# Reshaping a minibinder for a nuclear transport factor 2 family protein

The starting design is an 89-residue helical minibinder that rests its third and fifth helices against a nuclear transport factor 2 family protein from Fodinicola feengrottensis. Every structure here, and every gain, loss or tie, is computed rather than measured.

Target sequence, possibly one domain of the protein: MRGFEAFWSRPDATLVAPILTDDVVGHWAGTAEPVRGKVDYVGCIAALLEALPDVRLTVAESASSGDFSFVRWIMQATGRRGPFEISGIDRIHTVEGLVDENHVIVDTRPHSTTAPASPSPGRNNVELATPTHRWGAKLS

Starting binder: GEEELKKALEEVIKGDGSPGLKEAAKAFAEVLREMLKKRLGKVIRDILQPAVSKLSEKSQERVKLAIIKQLDKSDRNKFDVIFNIALIN

This is the structural model for those sequences.
């Protein structure tokens, strides 16, 4: 968790390869098939950082269970239409301290939307703005 | 180069909804393959975002899938990722 937060506060693609296994698998949000292998995984991170040079992720919550870590993050970046913020979750698996698998889940509209979306009850499969306090009250 | 890739993408967009889409996507994929080795962020920011952000959601999906079908397996995953990044904002 500290490593995740430290990396994403000042991202640098050259720092990624040493923390991955050679056969790492990355399940990126909105893609049909995973990215396989260290070279292509690092390449995707590098592409993200080049496209969004000011991107930062901050950790909102995290939890660990054995070799799994779950990190809820908030991404802040500036795109073509100005600053934006989205949230998501990384489910990270490690082997001997190295990441061998990561699943990325993004809390946003389907990728085919042409603009950053405000939450809309009739347009989304998942509603972000619904205040369901049963879980929130127990966790606060 | 970059200008050649931009012109090829314009042809894919023009070909959407017509029989020419497949050939335009093939030409774009051939030029893209060279640039996937180099500077993906620049392709995202300078070429993909300006052109595809204007399209309807259906057109974006058709354009993406047409190009993906022309790429080698390893390049398909990378292109899928960078296309999705281009649509973030």
């Amino acid at each position: 968790m500290r490593g995740f937060e430290a990396f994403w506060s000042r991202p640098d693609a050259t720092l990624v390869a040493p923390i991955l296994t050679d056969d790492v698998v990355g399940h990126w949000a909105g893609t049909a098939e995973p990215v396989r292998g260290k070279v292509d995984y690092v390449g995707c991170i590098a592409a993200l950082l080049e496209a969004l040079p000011d991107v930062r992720l901050t950790v909102a919550e995290s939890a660990s269970s054995g070799d799994f870590s779950f990190v809820r993050w908030i991404m802040q970046a500036t795109g073509r239409r100005g600053p934006f913020e989205i949230s998501g979750i990384d489910r990270i698996h490690t082997v001997e301290g190295l990441v061998d698998e990561n699943h990325v889940i993004v809390d946003t509209r389907p990728h085919s939307t042409t603009a950053p979306a405000s939450p809309s009850p009739g347009r989304n499969n998942v509603e972000l703005a619904t205040p369901t306090h049963r879980w929130g009250a127990k966790l606060s | 180069g970059e200008e050649e890739l931009k012109k090829a993408l314009e042809e894919v967009i023009k070909g959407d909804g017509s029989p020419g889409l497949k050939e335009a996507a093939k030409a774009f994929a051939e030029v893209l393959r060279e640039m996937l080795k180099k500077r993906l962020g620049k392709v995202i920011r300078d070429i993909l975002q300006p052109a595809v952000s204007k399209l309807s959601e259906k057109s974006q999906e058709r354009v993406k899938l047409a190009i993906i079908k022309q790429l080698d397996k390893s390049d398909r995953n990378k292109f899928d990722v960078i296309f999705n990044i281009a649509l973030i904002n």

Binder helix 5 supplies a hydrophobic stripe: Val81 meets target Trp28 and Cys44, Ile85 meets target Leu48, and Ile88 meets target Phe84. The binder's last residue, Asn89, hydrogen-bonds to the target loop around Arg81. From binder helix 3, Gly41 and Arg45 hydrogen-bond to target Glu50.

Each candidate is built on the running best. Target residues are labelled as such, and all others belong to the binder.

## G1S

The G1S variant, set against the starting design, is predicted to be a roughly equivalent binder. Neither glycine nor serine holds a contact from this end of the chain. The pose shifts, but the starting design remains the running best.

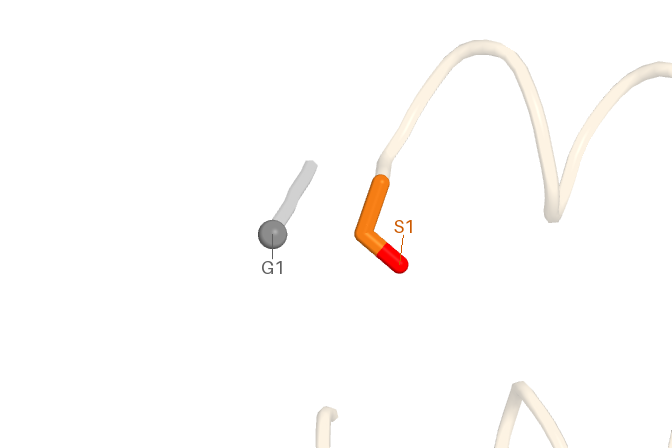
G1S, with the old residue gray and the new one orange; target residues, blue in close-ups, are too distant to appear. Throughout, dashed lines are the polar contacts of just the one model drawn; the text counts only contacts that most of the models share.

## I88L

With I88L, the modelled complex stays about as strong as before. Leucine lies against target Phe84 as isoleucine does, while the pose shifts and Asn84 loses its hydrogen bond to the backbone of target Gly30. The candidate is set aside.

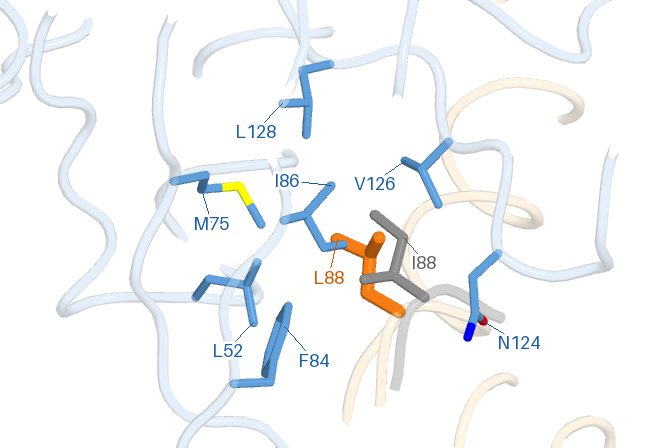
I88L among target Leu52, Met75, Phe84 and Ile86.

## N84H

Against the running best, the N84H variant loses on predicted affinity. Asn84 hydrogen-bonds to the backbone of target Gly30, and a bulkier ring may fit poorly so close to that loop. The variant cannot be placed reliably, so this remains an inference. Asparagine stays.

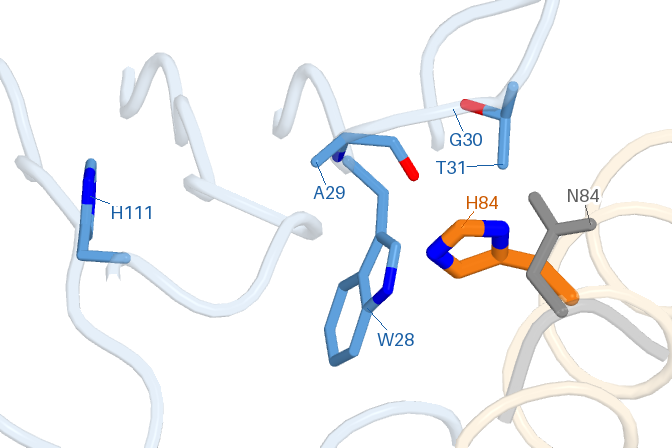
N84H beside target Trp28, Gly30 and Thr31.

## L55V, S56I and I82Q

When L55V, S56I and I82Q are applied, predicted binding weakens sharply. Leu55 and Ser56 sit in a loop without lasting target contacts, and Ile82 only grazes target Ala47. The variant's position is uncertain. A polar glutamine beside the hydrophobic stripe could hurt, as could branched side chains straining the loop. None is kept.

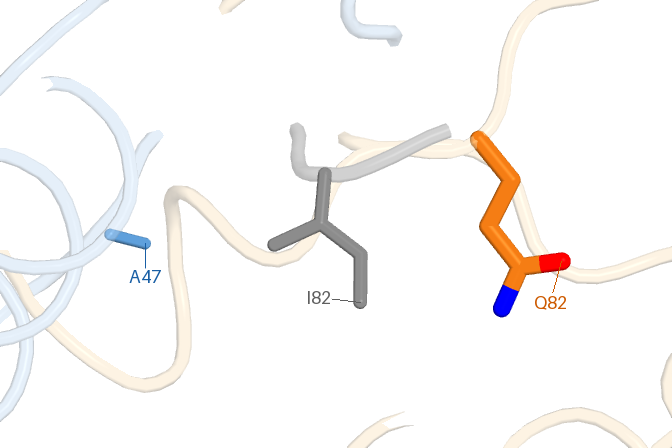
I82Q near target Ala47, with the variant laid onto the earlier pose.

## G41N

In the G41N variant, predicted recognition of the target improves over the running best. Gly41 in helix 3 bonds through its backbone to target Glu50, whereas asparagine only brushes target Glu50 and Ala51 in a shifted pose. These contacts do not explain the gain. G41N is carried forward.

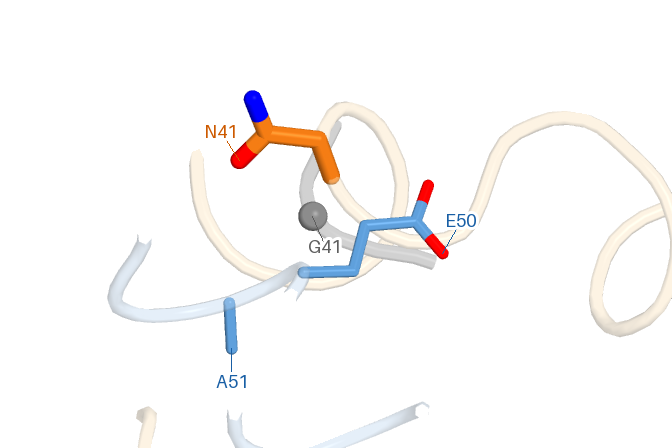
G41N near target Glu50 and Ala51, with the old binder laid onto the new pose.

## N41D, Q49Y and I85R

Together, N41D, Q49Y and I85R greatly reduce predicted affinity and are discarded. In the running best, Gln49 leans on target Arg80, and Ile85 nestles among target Leu48, Ala51 and Leu52. No dependable pose emerges for the variant, but arginine would bring charge into that greasy patch, and Asp41 might repel target Glu50.

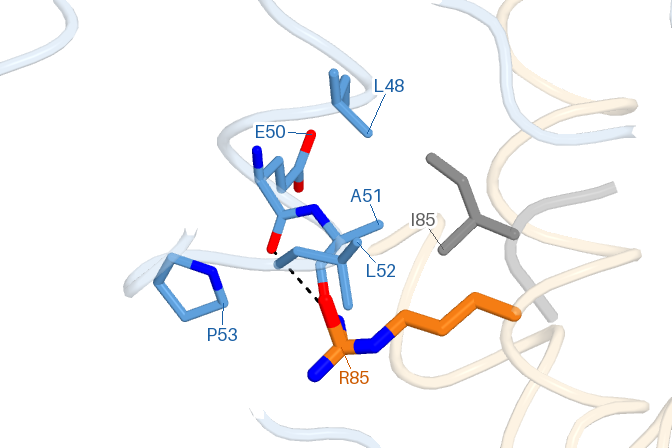
I85R with target Leu48, Ala51 and Leu52.

## Q49A, V81W and N89F

The variant with Q49A, V81W and N89F is expected to bind far more weakly than the running best. Its placement is unresolved, and each substitution is suspect. Alanine shortens the side chain touching target Arg80, tryptophan may crowd target Trp28 and Cys44, and phenylalanine lacks the amide that bonds to the backbone of target Gly82. All are dropped.

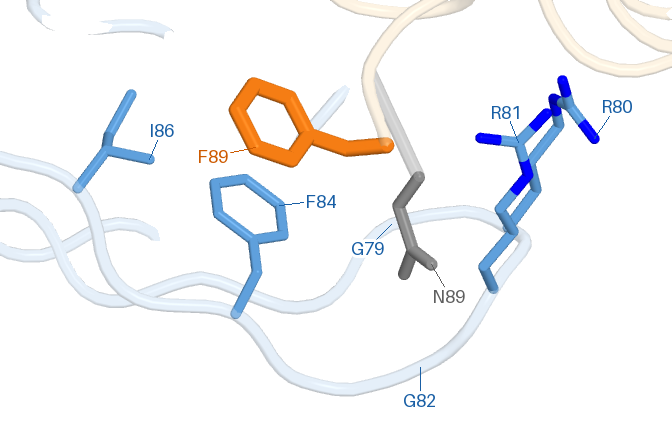
N89F beside target Gly79, Arg81, Gly82 and Phe84.

## N77R

Owing to N77R, the modelled complex weakens greatly. Asn77 in helix 5 rests against target Val35, while the variant settles into no trustworthy pose. Arginine may be too long for this spot, though the contacts cannot confirm it. The running best is unchanged.

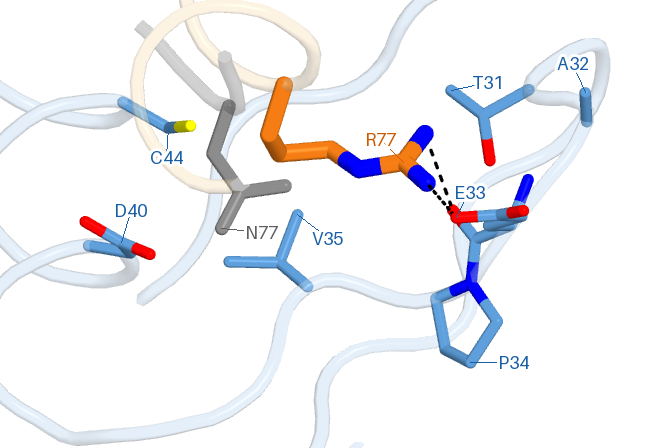
N77R among target Glu33, Val35, Asp40 and Cys44.

## R45S

Against the running best, the R45S variant loses heavily on predicted affinity and is rejected. Arg45 in helix 3 has no persistent target contact in the current pose, and the serine variant cannot be positioned with confidence. The contacts leave this loss unexplained.

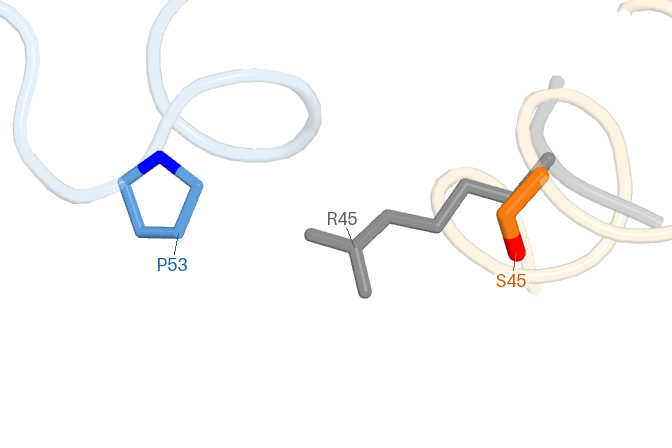
R45S near target Pro53.

## S74D

When S74D is applied, the hold on the target is expected to weaken severely. Ser74 in helix 5 lightly touches target Asp40. Repulsion between neighbouring carboxylates is a plausible cause, although there is no reliable new pose to inspect. Serine stays.

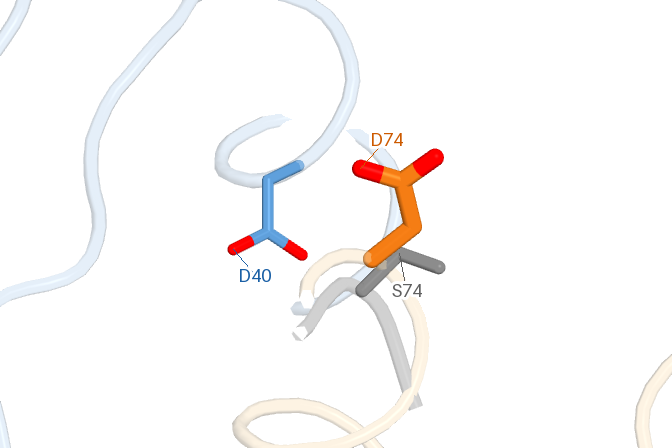
S74D next to target Asp40.

## L65D, K73E and L87F

With L65D, K73E and L87F, computed recognition is far poorer than in the running best. Leu65 skims target Ala32, Lys73 skims target Asp40, and Leu87 has no regular partner. The new pose is uncertain. Another acid near target Asp40 may be at fault, but the substitutions cannot be separated, and none is retained.

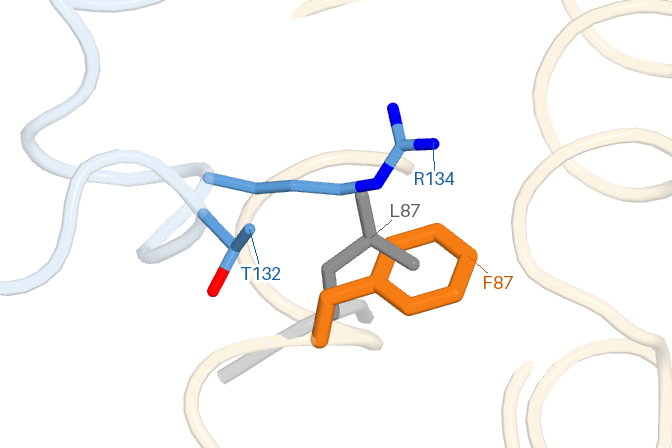
L87F with target Thr132 and Arg134.

## I88L alongside Asn41

The I88L substitution, now made on the design carrying Asn41, enhances predicted affinity and is kept. Leucine preserves contact with target Phe84 and Ile86 but gives up target Trp135. Meanwhile, Asn41 gains a hydrogen bond to the backbone of target Glu50, and Asn89 pairs backbones with target Arg81.

Leucine's different branching may let the helix end seat better. Since the same substitution tied earlier, its value appears to depend on the surrounding design.

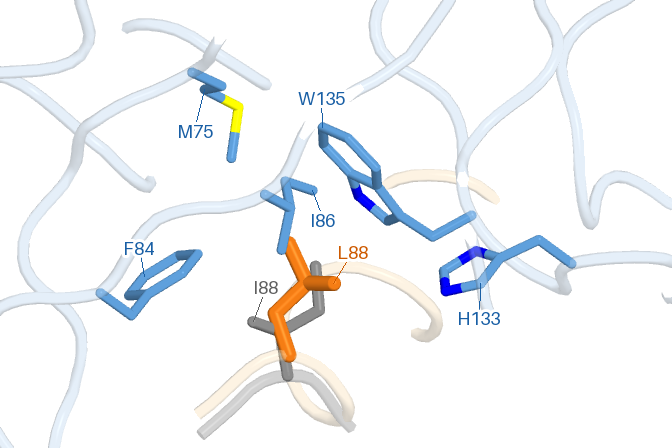
I88L among target Phe84, Ile86 and Trp135.

## D46W, L65H and N89S

The variant with D46W, L65H and N89S, set against the running best, is predicted to be a far stronger binder. Asp46 has no stable contact, but Trp46 lies against target Arg80, and aromatic rings make good partners for arginine. His65 grazes target Ala32 just as leucine does, while Ser89 gives up asparagine's hydrogen bonds to target Arg81 and Gly82.

As the pose shifts, Leu40 lets go, Arg39 meets target Glu50, and Asn41 moves its hydrogen bond from that glutamate's backbone to its side chain. Tryptophan is a plausible contributor, but no candidate isolates it. All three go forward.

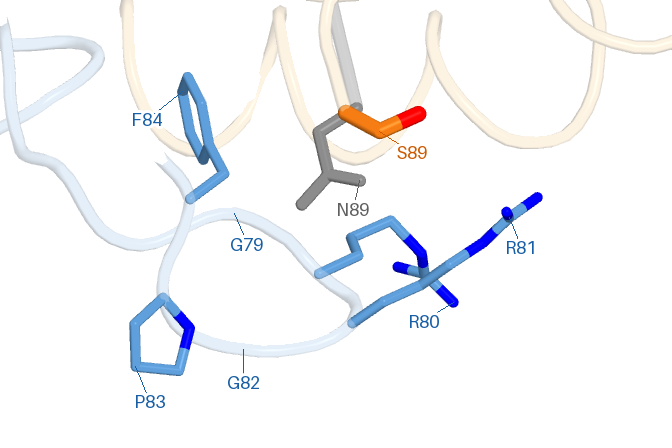
N89S beside target Gly79, Arg80 and Phe84.

## N41G, I68L and S89N

Owing to N41G, I68L and S89N, the modelled complex strengthens, giving a new running best. Where serine makes only glancing contact, Asn89 hydrogen-bonds with target Arg80, Arg81 and Gly82. Gly41 loses asparagine's bond to target Glu50, and Leu68 just reaches target Ala32.

In the shifted pose, Lys42 pairs backbones with target Glu50, and the Trp46 backbone bonds to target Arg80. The gain may reflect the restored loop bonds, the reseated helix 3, or both.

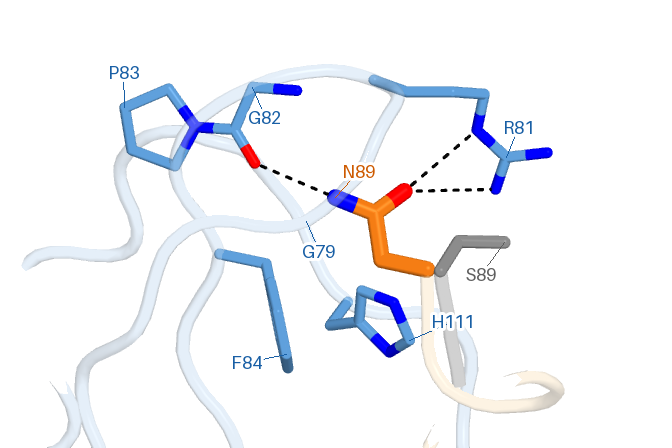
S89N with target Gly79, Arg81, Gly82 and Phe84.

## K38G, W46E and I85A

Against the running best, the variant with K38G, W46E and I85A loses badly on predicted affinity and is dropped. Glu46 keeps none of tryptophan's contact with target Arg80, despite its complementary charge. Ala85 merely brushes target Ala51, where isoleucine also covers target Leu48 and Leu52. Lost packing is a likely cause, although Gly38, which stays off the target, could also loosen helix 2.

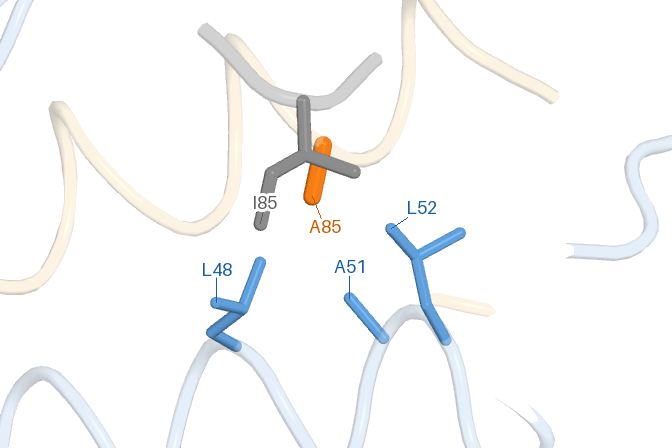
I85A facing target Leu48, Ala51 and Leu52.

## P50A, L68F and V81A

When P50A, L68F and V81A are applied, binding is predicted to weaken greatly. Ala81 loses valine's contacts with target Trp28, Cys44 and Leu48, probably leaving a hydrophobic gap. Ala50 draws back from target Arg80, and the salt bridge from Lys73 to target Asp40 disappears. Phe68 sits more firmly against target Ala32, apparently without compensating. None is adopted.

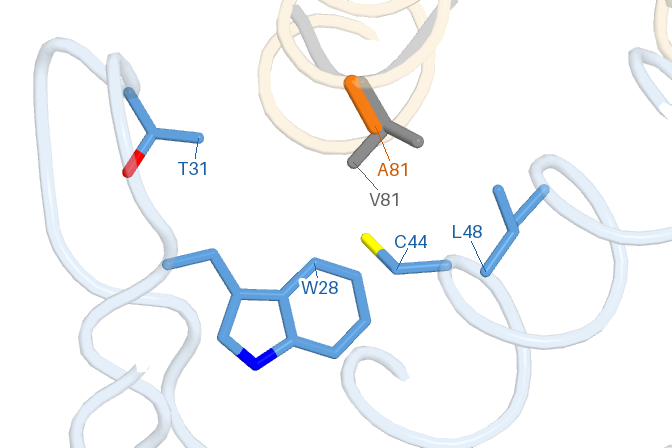
V81A facing target Trp28, Cys44 and Leu48.

## D80E

In the D80E variant, predicted recognition is about equal to that of the running best. Either acid rests against target Thr31. The longer one loses a hydrogen bond to the backbone of target Ala32, while Val81 picks up target Ala47, perhaps an even trade. Aspartate stays.

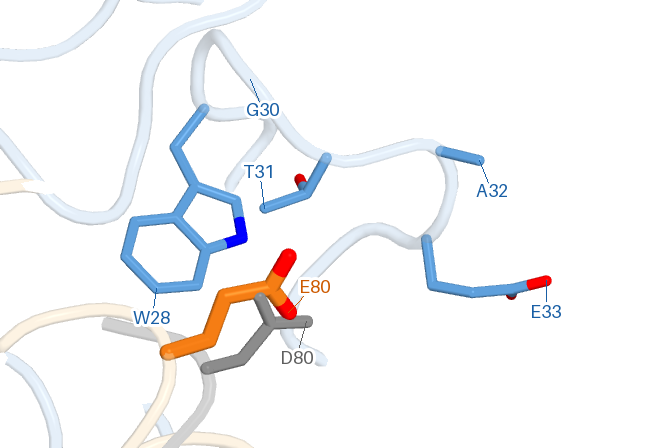
D80E beside target Thr31, Ala32 and Glu33.

## R39K, R45H and N77H

Together, R39K, R45H and N77H enhance predicted affinity and are carried forward. Lys39 still touches target Glu50, without arginine's salt bridge. His45 keeps the hydrogen bond to the backbone of target Ala51, while its packing moves from target Ala51 and Leu52 to target Gly79.

Asn77 by now rests on target Cys44, and His77 extends that contact to target Glu33, Val35 and Asp40. A compact ring may fit where arginine did not, though the background differs and the gain belongs to the group.

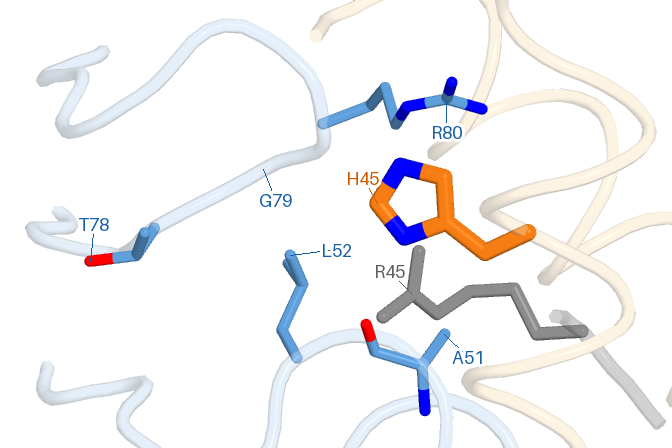
R45H among target Ala51, Leu52 and Gly79.

## K39L

The K39L variant, set against the running best, is computed to bind about equally well. Both side chains lie against target Glu50, suggesting that lysine's charge adds little at this loop position. Lysine is retained.

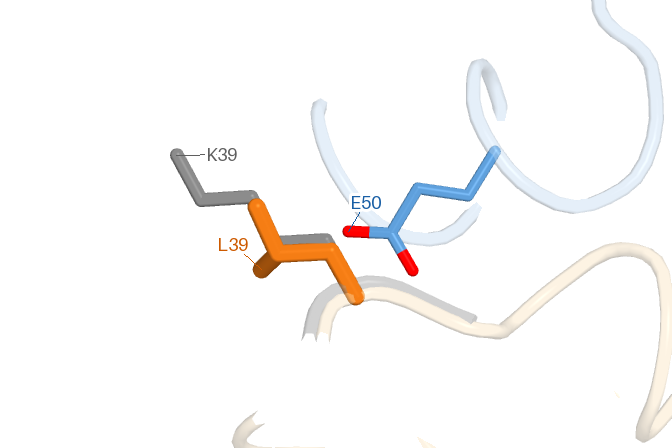
K39L next to target Glu50.

## The overall best and what this target wants

The best design carries R39K, R45H, D46W, L65H, I68L, N77H and I88L, with Gly41 and Asn89 back as they began. It is predicted to bind far better than the start, through a confidently modelled interface.

Final binder: GEEELKKALEEVIKGDGSPGLKEAAKAFAEVLREMLKKKLGKVIHWILQPAVSKLSEKSQERVKHAILKQLDKSDRHKFDVIFNIALLN

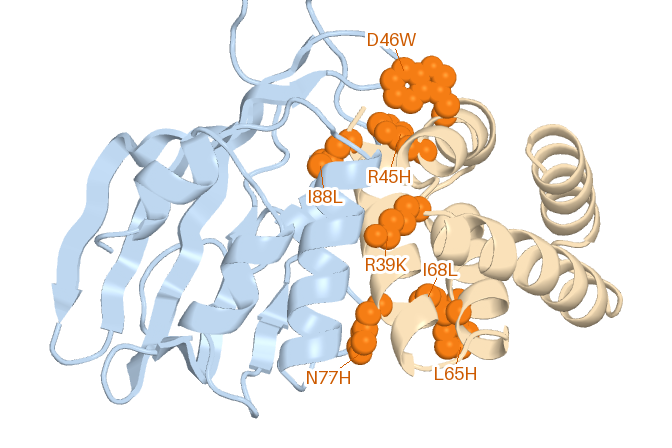
The final complex, with the target pale blue, the binder pale orange and side chains that differ from the start as orange spheres.

The predictions favor medium-sized aliphatic side chains along helix 5: Val81 against target Trp28 and Cys44, Ile85 against target Leu48 and Leu52, and Leu88 against target Phe84 and Ile86. Asparagines at 84 and 89 suit the backbone of the target's loops. Toward target Asp40, the favored design presents a positive Lys73, a hydrogen-bonding Ser74 and a compact His77.

On helix 3, the predictions favor backbone bonds from Gly41 and Lys42 to target Glu50, a side chain at 45 able to bond to the backbone of target Ala51, and Trp46, Gln49 and Pro50 gathered around target Arg80.

Single substitutions argue against aspartate at 74, arginine at 77, histidine at 84 and serine at 45. Grouped substitutions suggest, less certainly, that the hydrophobic stripe should be kept free of charge, oversized rings and the gaps left by alanine.